Substitutions in a minibinder against a bacterial peptidyl-prolyl cis-trans isomerase

The target is a bacterial peptidyl-prolyl cis-trans isomerase.

Target sequence: MTYIDTKIGDGPLAEDEKFYTVHYTGWLPDGTKFDSSVDRGQPFVFPYGARRVIMGWDTGFEGMHVGGKRRILVPWQLAYGAAGRGPIPPKSPLVFDIELISQSATPPEPPAQPAQPAPSTPPPASTSEQPK

Starting binder sequence: SEEERRLMRTMERFMMEMMRIYEENEGSEETERRMEEIEERMEEFFKENPNFELWGFFRQFLIMLPYYRRAYRAFFRRMRRRLREMMRQ

In silico complex, binder last:
């Protein structure tokens, strides 16, 4: 898996075993957008490293600082694999733009309303097909 | 559109079914099995009815639901309100 930081965040270093609040955009290799938290106007929250999202996400935020932005290229083995899932074809690598908005030791309060997208990011990215 | 409203109502039904299961059997093995069955039905539904915005919304709901067990009614209410706001846009 490869990545490039497009912005270094000013906040604390991202830590394991935290809940991350993020914005993301996900594209197929042909440029088709398949998901977007910014298009929904609502940040996405998940437990980092808990295997609740694709494997590429469980490690793709490593080394980020809160407020940072990163583009990641996730190989299909770390995404939805040989079978694919829903809108994702078999053996499809994925491109994500990700933004780490915050991290929390406990589940954040349920979102009350959509967050404003970051002005520099056409959003958004990944949802794991695997709930577990 | 009519199509989007149909999809939204189907989403709401799945969410309400999940809430009922949580209220009946919070924390049991039967609760987990029933939730997995609903998850499979939802995945099949989105395979047949691709809508990426609703898919991302649903994934957020599924992933975080177990972590809001003391506040699940508030979580359900907020997510349902969000879904209805998406429909009115």
């Amino acid at each position: 898996m490869t990545y490039i930081d497009t912005k270094i965040g000013d906040g604390p270093l991202a830590e394991d075993e935290k809940f991350y609040t993020v914005h993301y955009t996900g594209w197929l290799p042909d440029g088709t957008k398949f998901d977007s938290s910014v298009d929904r106007g609502q940040p996405f929250v998940f437990p980092y490293g808990a295997r609740r999202v694709i494997m590429g996400w469980d490690t793709g935020f490593e080394g980020m600082h809160v407020g940072g932005k990163r583009r990641i290229l996730v190989p299909w083995q770390l995404a939805y694999g040989a079978a694919g899932r829903g809108p994702i074809p078999p053996k499809s690598p994925l491109v994500f733009d990700i933004e780490l908005i915050s991290q929390s030791a406990t589940p954040p309060e349920p979102p009350a309303q959509p967050a404003q997208p970051a002005p520099s990011t056409p959003p958004p990215a990944s949802t794991s097909e695997q709930p577990k | 559109s009519e199509e989007e409203r149909r999809l939204m109502r189907t989403m709401e039904r799945f969410m309400m079914e999940m809430m009922r299961i949580y209220e009946e059997n919070e924390g049991s093995e039967e609760t987990e099995r029933r939730m997995e069955e609903i998850e499979e039905r939802m995945e099949e539904f989105f395979k047949e009815n691709p809508n990426f915005e609703l898919w991302g919304f649903f994934r957020q709901f599924l992933i975080m639901l177990p972590y809001y067990r003391r506040a699940y009614r508030a979580f359900f209410r907020r997510m349902r309100r969000r879904l209805r706001e998406m429909m009115r846009q």

All structures here, and the direction of every change in binding, are computed predictions that no measurement has confirmed.

Trial 1 makes E39K and E43D in the binder's second helix. Glu39 has no lasting contact with the target, while Glu43 forms a salt bridge with target Arg85. The variant scores above the starting design and becomes the incumbent. Asp43 keeps the salt bridge and also rests against Arg85, which Lys39 only grazes. The binder shifts, gaining contacts with target Pro110, Pro117 and Pro119 and losing those with Pro47 and Pro107. The shorter acid may draw the helix closer to the arginine, but the two substitutions cannot be credited separately.

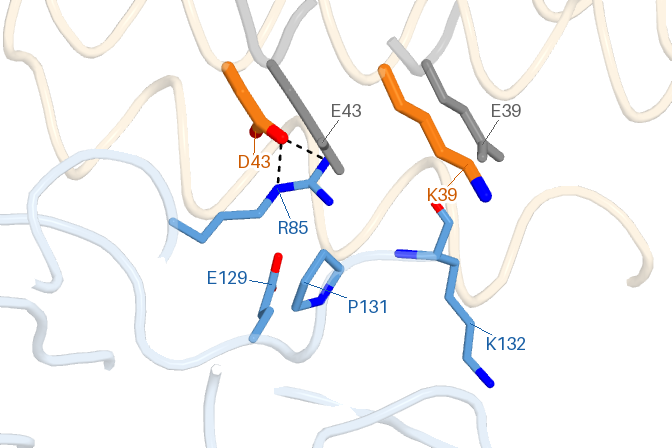
E43D and E39K near target Arg85 and Lys132, with old side chains in gray, new ones in orange and target residues in blue. In every panel, a dashed line is a polar contact in that particular model; the discussion ignores those that don't recur across predictions.

Trial 2 makes Y68I in a binder loop, where Tyr68 lies against target Pro110 and hydrogen bonds to the backbone of Pro108. The modelled interface deteriorates sharply, and the binder can no longer be placed reliably. Isoleucine has neither a flat ring to lay against proline nor a hydroxyl, so the loss of either or both is a plausible cause.

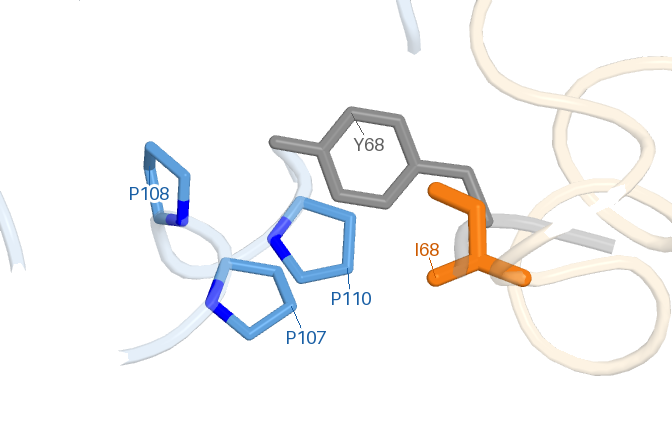
Y68I overlaid on the earlier pose, with target Pro107, Pro108 and Pro110.

Trial 3 combines F52R, E53R, W55R and M64I. On the target, Phe52 touches Pro123, Glu53 touches Arg40 and Ala118, Trp55 touches Pro87, and Met64 touches Phe19 and Val45. The result scores far below the incumbent, with no dependable binding geometry. Removing aromatic rings and adding positive charge near target Arg40 could both be costly, though no single substitution can be blamed.

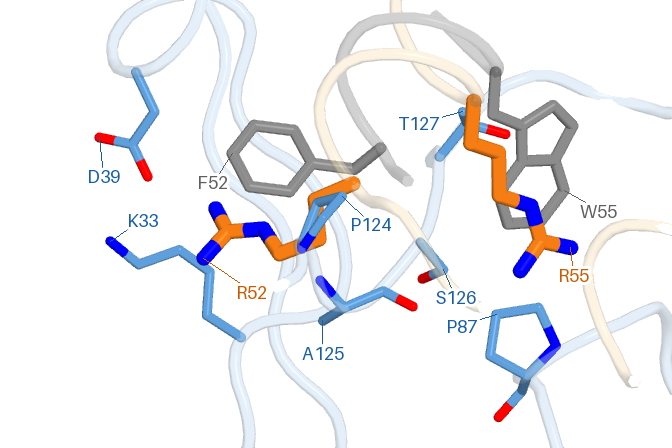
F52R and W55R overlaid on the earlier pose, with target Lys33, Asp39 and Pro87.

Trial 4 makes I63V in the third helix, where Ile63 sits against target Phe44, Phe46 and Arg52. The modelled interface improves, and this variant takes over as the incumbent. Val63 keeps those partners, adds target Val53 and makes a backbone hydrogen bond to Arg52. Binder Leu62 also gains a backbone hydrogen bond to that arginine, and binder Pro66 settles against it. Dropping one carbon probably lets the helix sit closer while keeping a branched hydrophobic group on the phenylalanines.

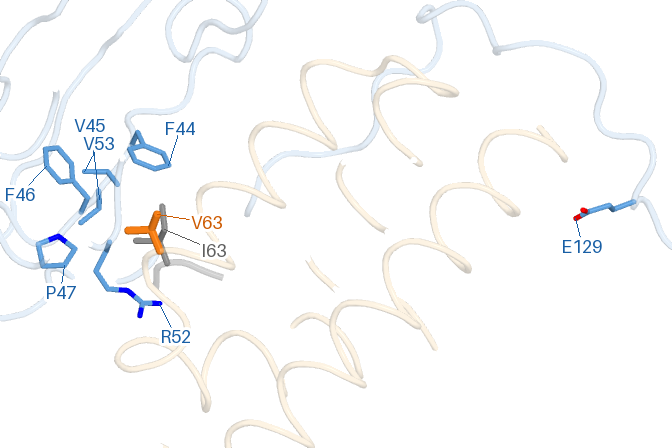
I63V among target Phe44, Phe46, Arg52 and Val53.

Trial 5 makes F52P in the loop before the third helix, where Phe52 now contacts target Lys33 and Phe34. This scores below the incumbent. Pro52 retains only Phe34, and the binder moves, losing its contacts with target Pro117 and rearranging those around Pro107 and Pro110. The smaller ring covers less surface and restricts the backbone, either of which may explain the decline.

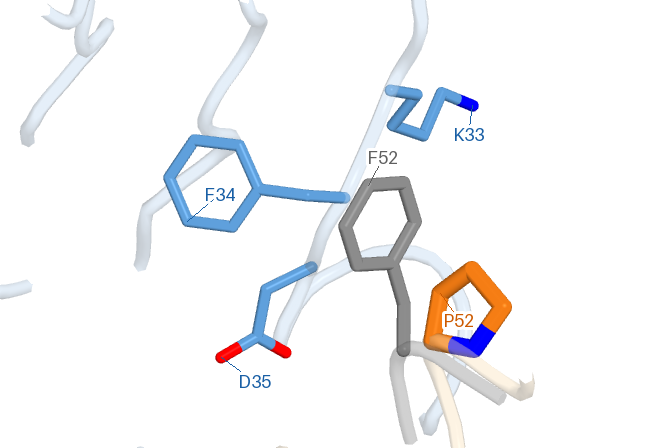
F52P with target Lys33, Phe34 and Asp35, the earlier binder overlaid on the new pose.

Trial 6 puts E53L, W55F, R59L and L62V into the third helix. In the incumbent, Glu53 touches target Ala118, Trp55 touches target Asp35, Arg59 hydrogen bonds to target Tyr80, and Leu62 has its backbone bond to target Arg52. The modelled interface deteriorates greatly, leaving the binder's position uncertain. A smaller ring at 55, a lost hydrogen bond at 59 or the weaker helix preference of valine at 62 might each contribute.

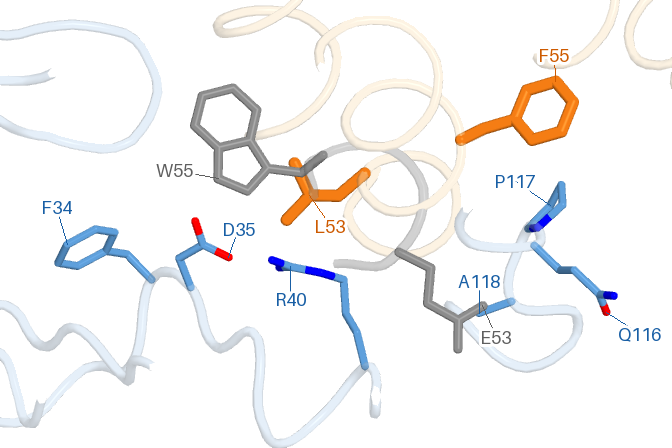
E53L and W55F overlaid on the earlier pose, with target Phe34, Asp35, Arg40 and Ala118.

Trial 7 pairs E53N with V63A. Glu53 contacts target Ala118, and Val63 nestles among target Phe44, Phe46, Arg52 and Val53. The pair scores far below the incumbent and yields no trustworthy complex. Alanine may be too small to fill the space at 63, although the asparagine could share responsibility.

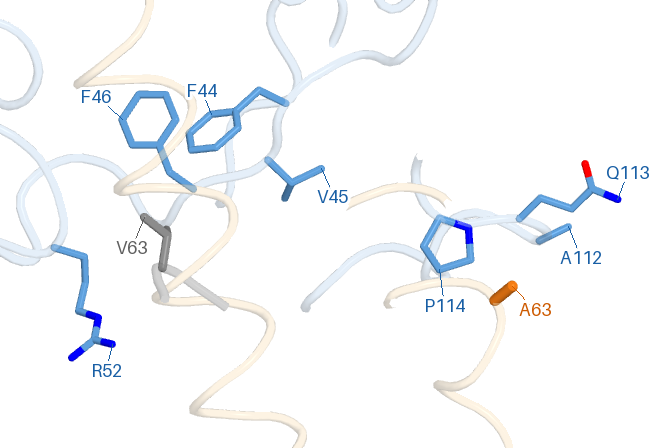
V63A overlaid on the earlier pose, with target Phe44, Phe46 and Arg52.

Trial 8 makes F52Y and V63G, changing the ring against target Lys33 and Phe34 and the valine against target Phe44 and Phe46. A steep deterioration of the modelled interface follows, again without a reliable placement. Tyrosine only adds a hydroxyl, whereas glycine removes a side chain and tends to loosen helices. Position 63 is therefore the likelier cause, though it is not isolated.

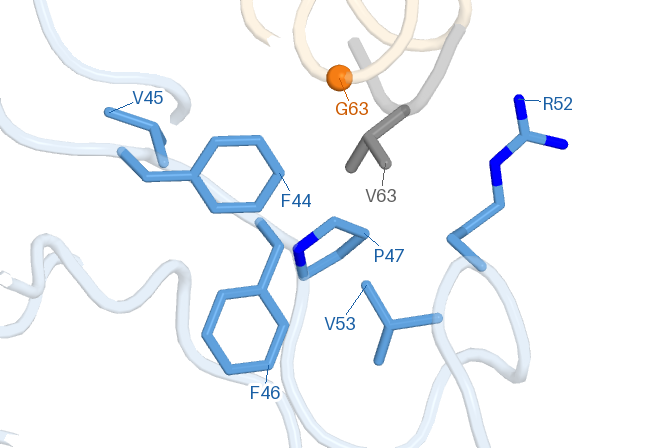
V63G overlaid on the earlier pose, with target Phe44, Phe46, Arg52 and Val53.

Trial 9 makes P66W in the third helix, where Pro66 lies against target Arg52. The variant scores well below the incumbent, a large drop, and no convincing arrangement emerges. Tryptophan can stack with arginine, but its bulk may prevent the close approach seen here, and replacing proline may also reshape the helix.

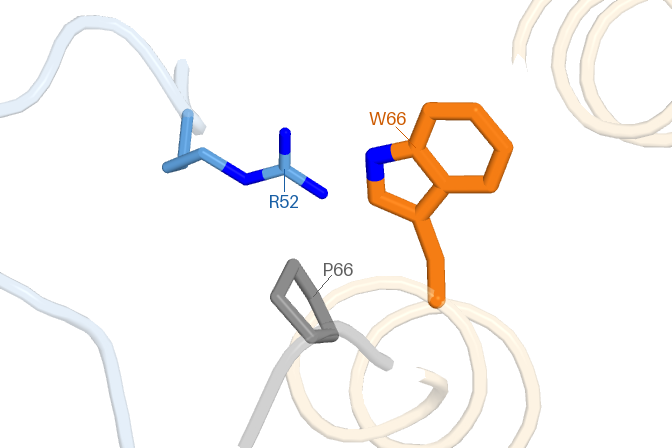
P66W overlaid on the earlier pose, beside target Arg52.

Trial 10 combines F52P, E53L, R78D and M86L. Phe52 contacts target Lys33 and Phe34, and Glu53 contacts target Ala118. In the fourth helix, Arg78 brushes target Ala112 and Met86 has no consistent partner. The modelled interface improves, and all four substitutions pass into the new incumbent. Pro52 keeps Phe34, Leu53 lies against target Asp39 and Arg40 with a backbone hydrogen bond to Arg40, Asp78 meets target Pro111, and Leu86 also reaches Arg40. As the binder shifts, it gives up target Pro117, its Asp43 and Lys47 reach target Gly86, and its Trp55 meets Phe34. The leucines may help by covering the aliphatic stem of Arg40. Since F52P alone was unfavorable, its companions apparently offset it or change its effect.

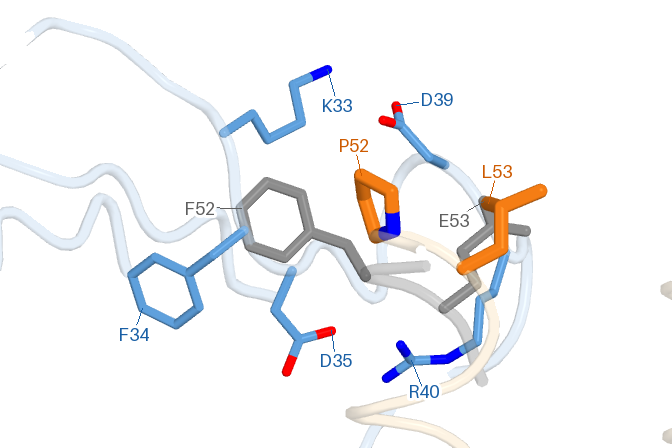
F52P and E53L with target Phe34, Asp39 and Arg40, the earlier binder overlaid on the new pose.

Trial 11 makes K39E, returning the starting residue to a position where lysine only skims target Arg85. It scores above the incumbent and replaces it. Glu39 now forms a salt bridge with Arg85, alongside that of binder Asp43. Exchanging a like charge for an opposite one is the probable reason. The same glutamate had no steady partner at the start, so its value seems to depend on how the binder sits.

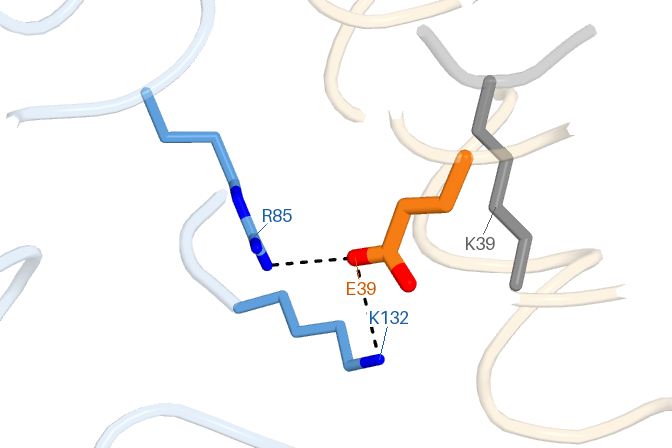
K39E near target Arg85 and Lys132.

Trial 12 makes D43F. Asp43 contacts target Arg85 and Gly86 and is salt-bridged to the arginine. The modelled interface deteriorates. Phe43 lies against target Arg85 and Lys132 but cannot pair with their charges. Binder Glu39 also loses its salt bridge, while binder Glu40 picks one up with Arg85, and Trp55 leaves target Phe34. An aromatic ring appears to be a poorer partner for this arginine than a short acid.

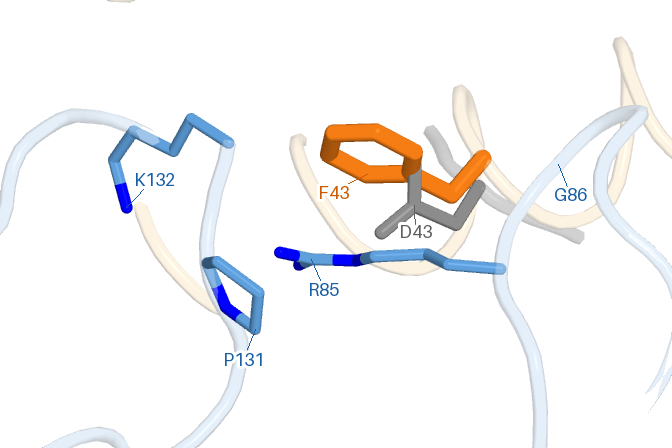
D43F with target Arg85, Gly86 and Lys132.

Trial 13 makes E39I, M64W, Y67M and L86Q. Glu39 pairs with target Arg85, and Leu86 touches target Arg40. Met64 contacts target Phe19, Val45 and Pro107, while Tyr67 contacts target Phe19, Pro47, Arg52 and Pro107. Together they score far below the incumbent. Ile39 has no stable partner, Met67 loses Pro47 and Arg52, and Gln86 hydrogen bonds to the backbone of target Asp39. In the shifted complex, Trp64 reaches target Gln42, Phe44 and Pro110 and bonds to the backbone of Val45, while binder Gln60 loses its own bond there. The new contacts seem not to repay the lost salt bridge and displaced packing, but the individual costs are unknown.

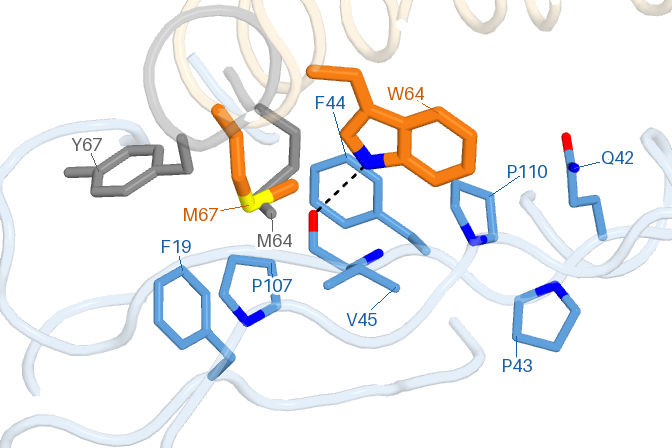
M64W and Y67M with target Phe19, Phe44, Val45 and Pro107.

Trial 14 makes L54E in the third helix, at a leucine with no persistent target contact in the incumbent. The modelled interface deteriorates severely, and the binder has no well-defined position. The contacts do not explain this. Leu54 may support the binder's own fold, or a charge may be poorly tolerated there.

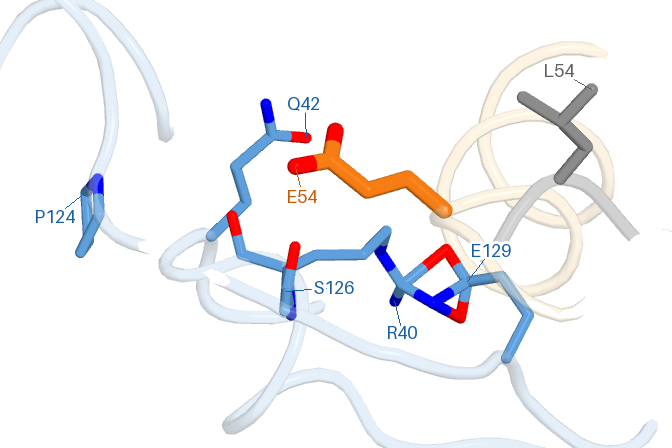
L54E overlaid on the earlier pose, with target Arg40 and Gln42.

Trial 15 makes F75M and R82K in the fourth helix. Phe75 lightly touches target Pro110, and Arg82 rests against target Gln42. The variant falls far below the incumbent in score. Neither new residue holds a target contact, and binder Trp55 loses target Phe34, Tyr80 and Ile88 while gaining Gly86. The drop is large for such modest direct contacts, so the cause may be indirect, through the seating of Trp55.

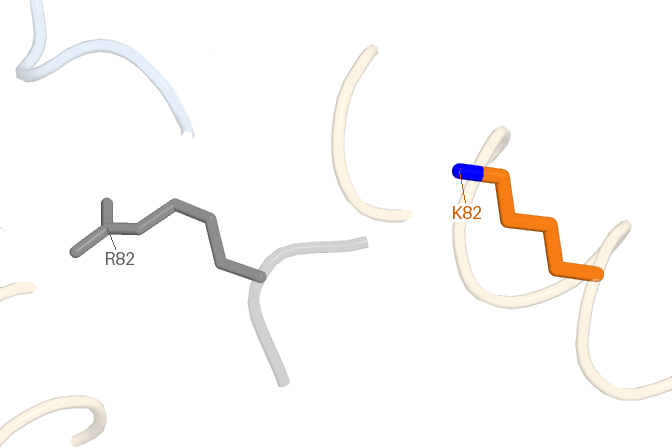
R82K, the earlier binder overlaid on the new pose, with no target residue near enough to draw.

Trial 16 makes R59L and Q60N. Arg59 sits near the like charge of target Arg85, while Gln60 contacts target Phe44 and hydrogen bonds to the backbone of Val45. The variant scores about level with the incumbent, which stays in place. Leu59 reaches Phe44, Asn60 preserves the glutamine's interactions, and binder Pro52 gains target Lys33 and Asp35. Removing the apparent repulsion brings no net gain in this pairing, and the contacts do not show why.

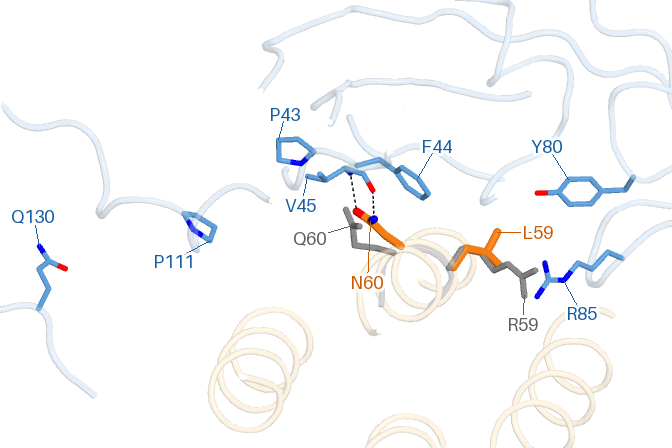
Q60N and R59L with target Phe44, Val45, Tyr80 and Arg85.

The best design overall is that of trial 11, which carries E43D, F52P, E53L, I63V, R78D and M86L. It scores far above the start, and its interface is predicted with confidence.

Final binder sequence: SEEERRLMRTMERFMMEMMRIYEENEGSEETERRMEEIEERMDEFFKENPNPLLWGFFRQFLVMLPYYRRAYRAFFRDMRRRLRELMRQ

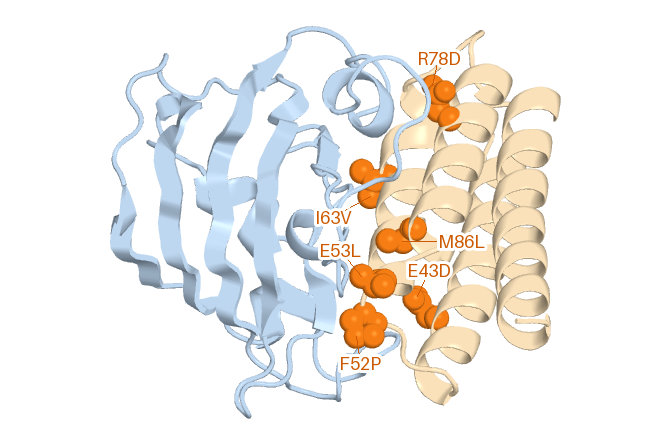
The final complex, with the target in pale blue, the binder in pale orange and side chains that differ from the start as orange spheres.

The predictions favor a binder whose third helix lies closely along target Phe44, Val45, Phe46 and Arg52. Binder position 63 is best served by valine, which outperforms isoleucine, while alanine and glycine appear only in much poorer combinations. An amide at 60 bonds to the target's Val45 backbone, and Met64 and Tyr67 cover target Phe19 and Pro107. Binder Tyr68 supplies a ring and a hydrogen bond for the target's proline-rich stretch.

Target Arg85 favors acids, with glutamate at binder position 39 and aspartate at 43. Binder Trp55 spans target Phe34, Tyr80, Pro87 and Ile88, and leucines at 53 and 86 cover target Arg40, although none of these was tested alone.

The predictions argue against lysine at binder position 39, phenylalanine at 43, glutamate at 54, tryptophan at 66 and isoleucine at 68. They also discourage introducing proline at 52 by itself, or replacing binder Phe75 and Arg82 together with methionine and lysine.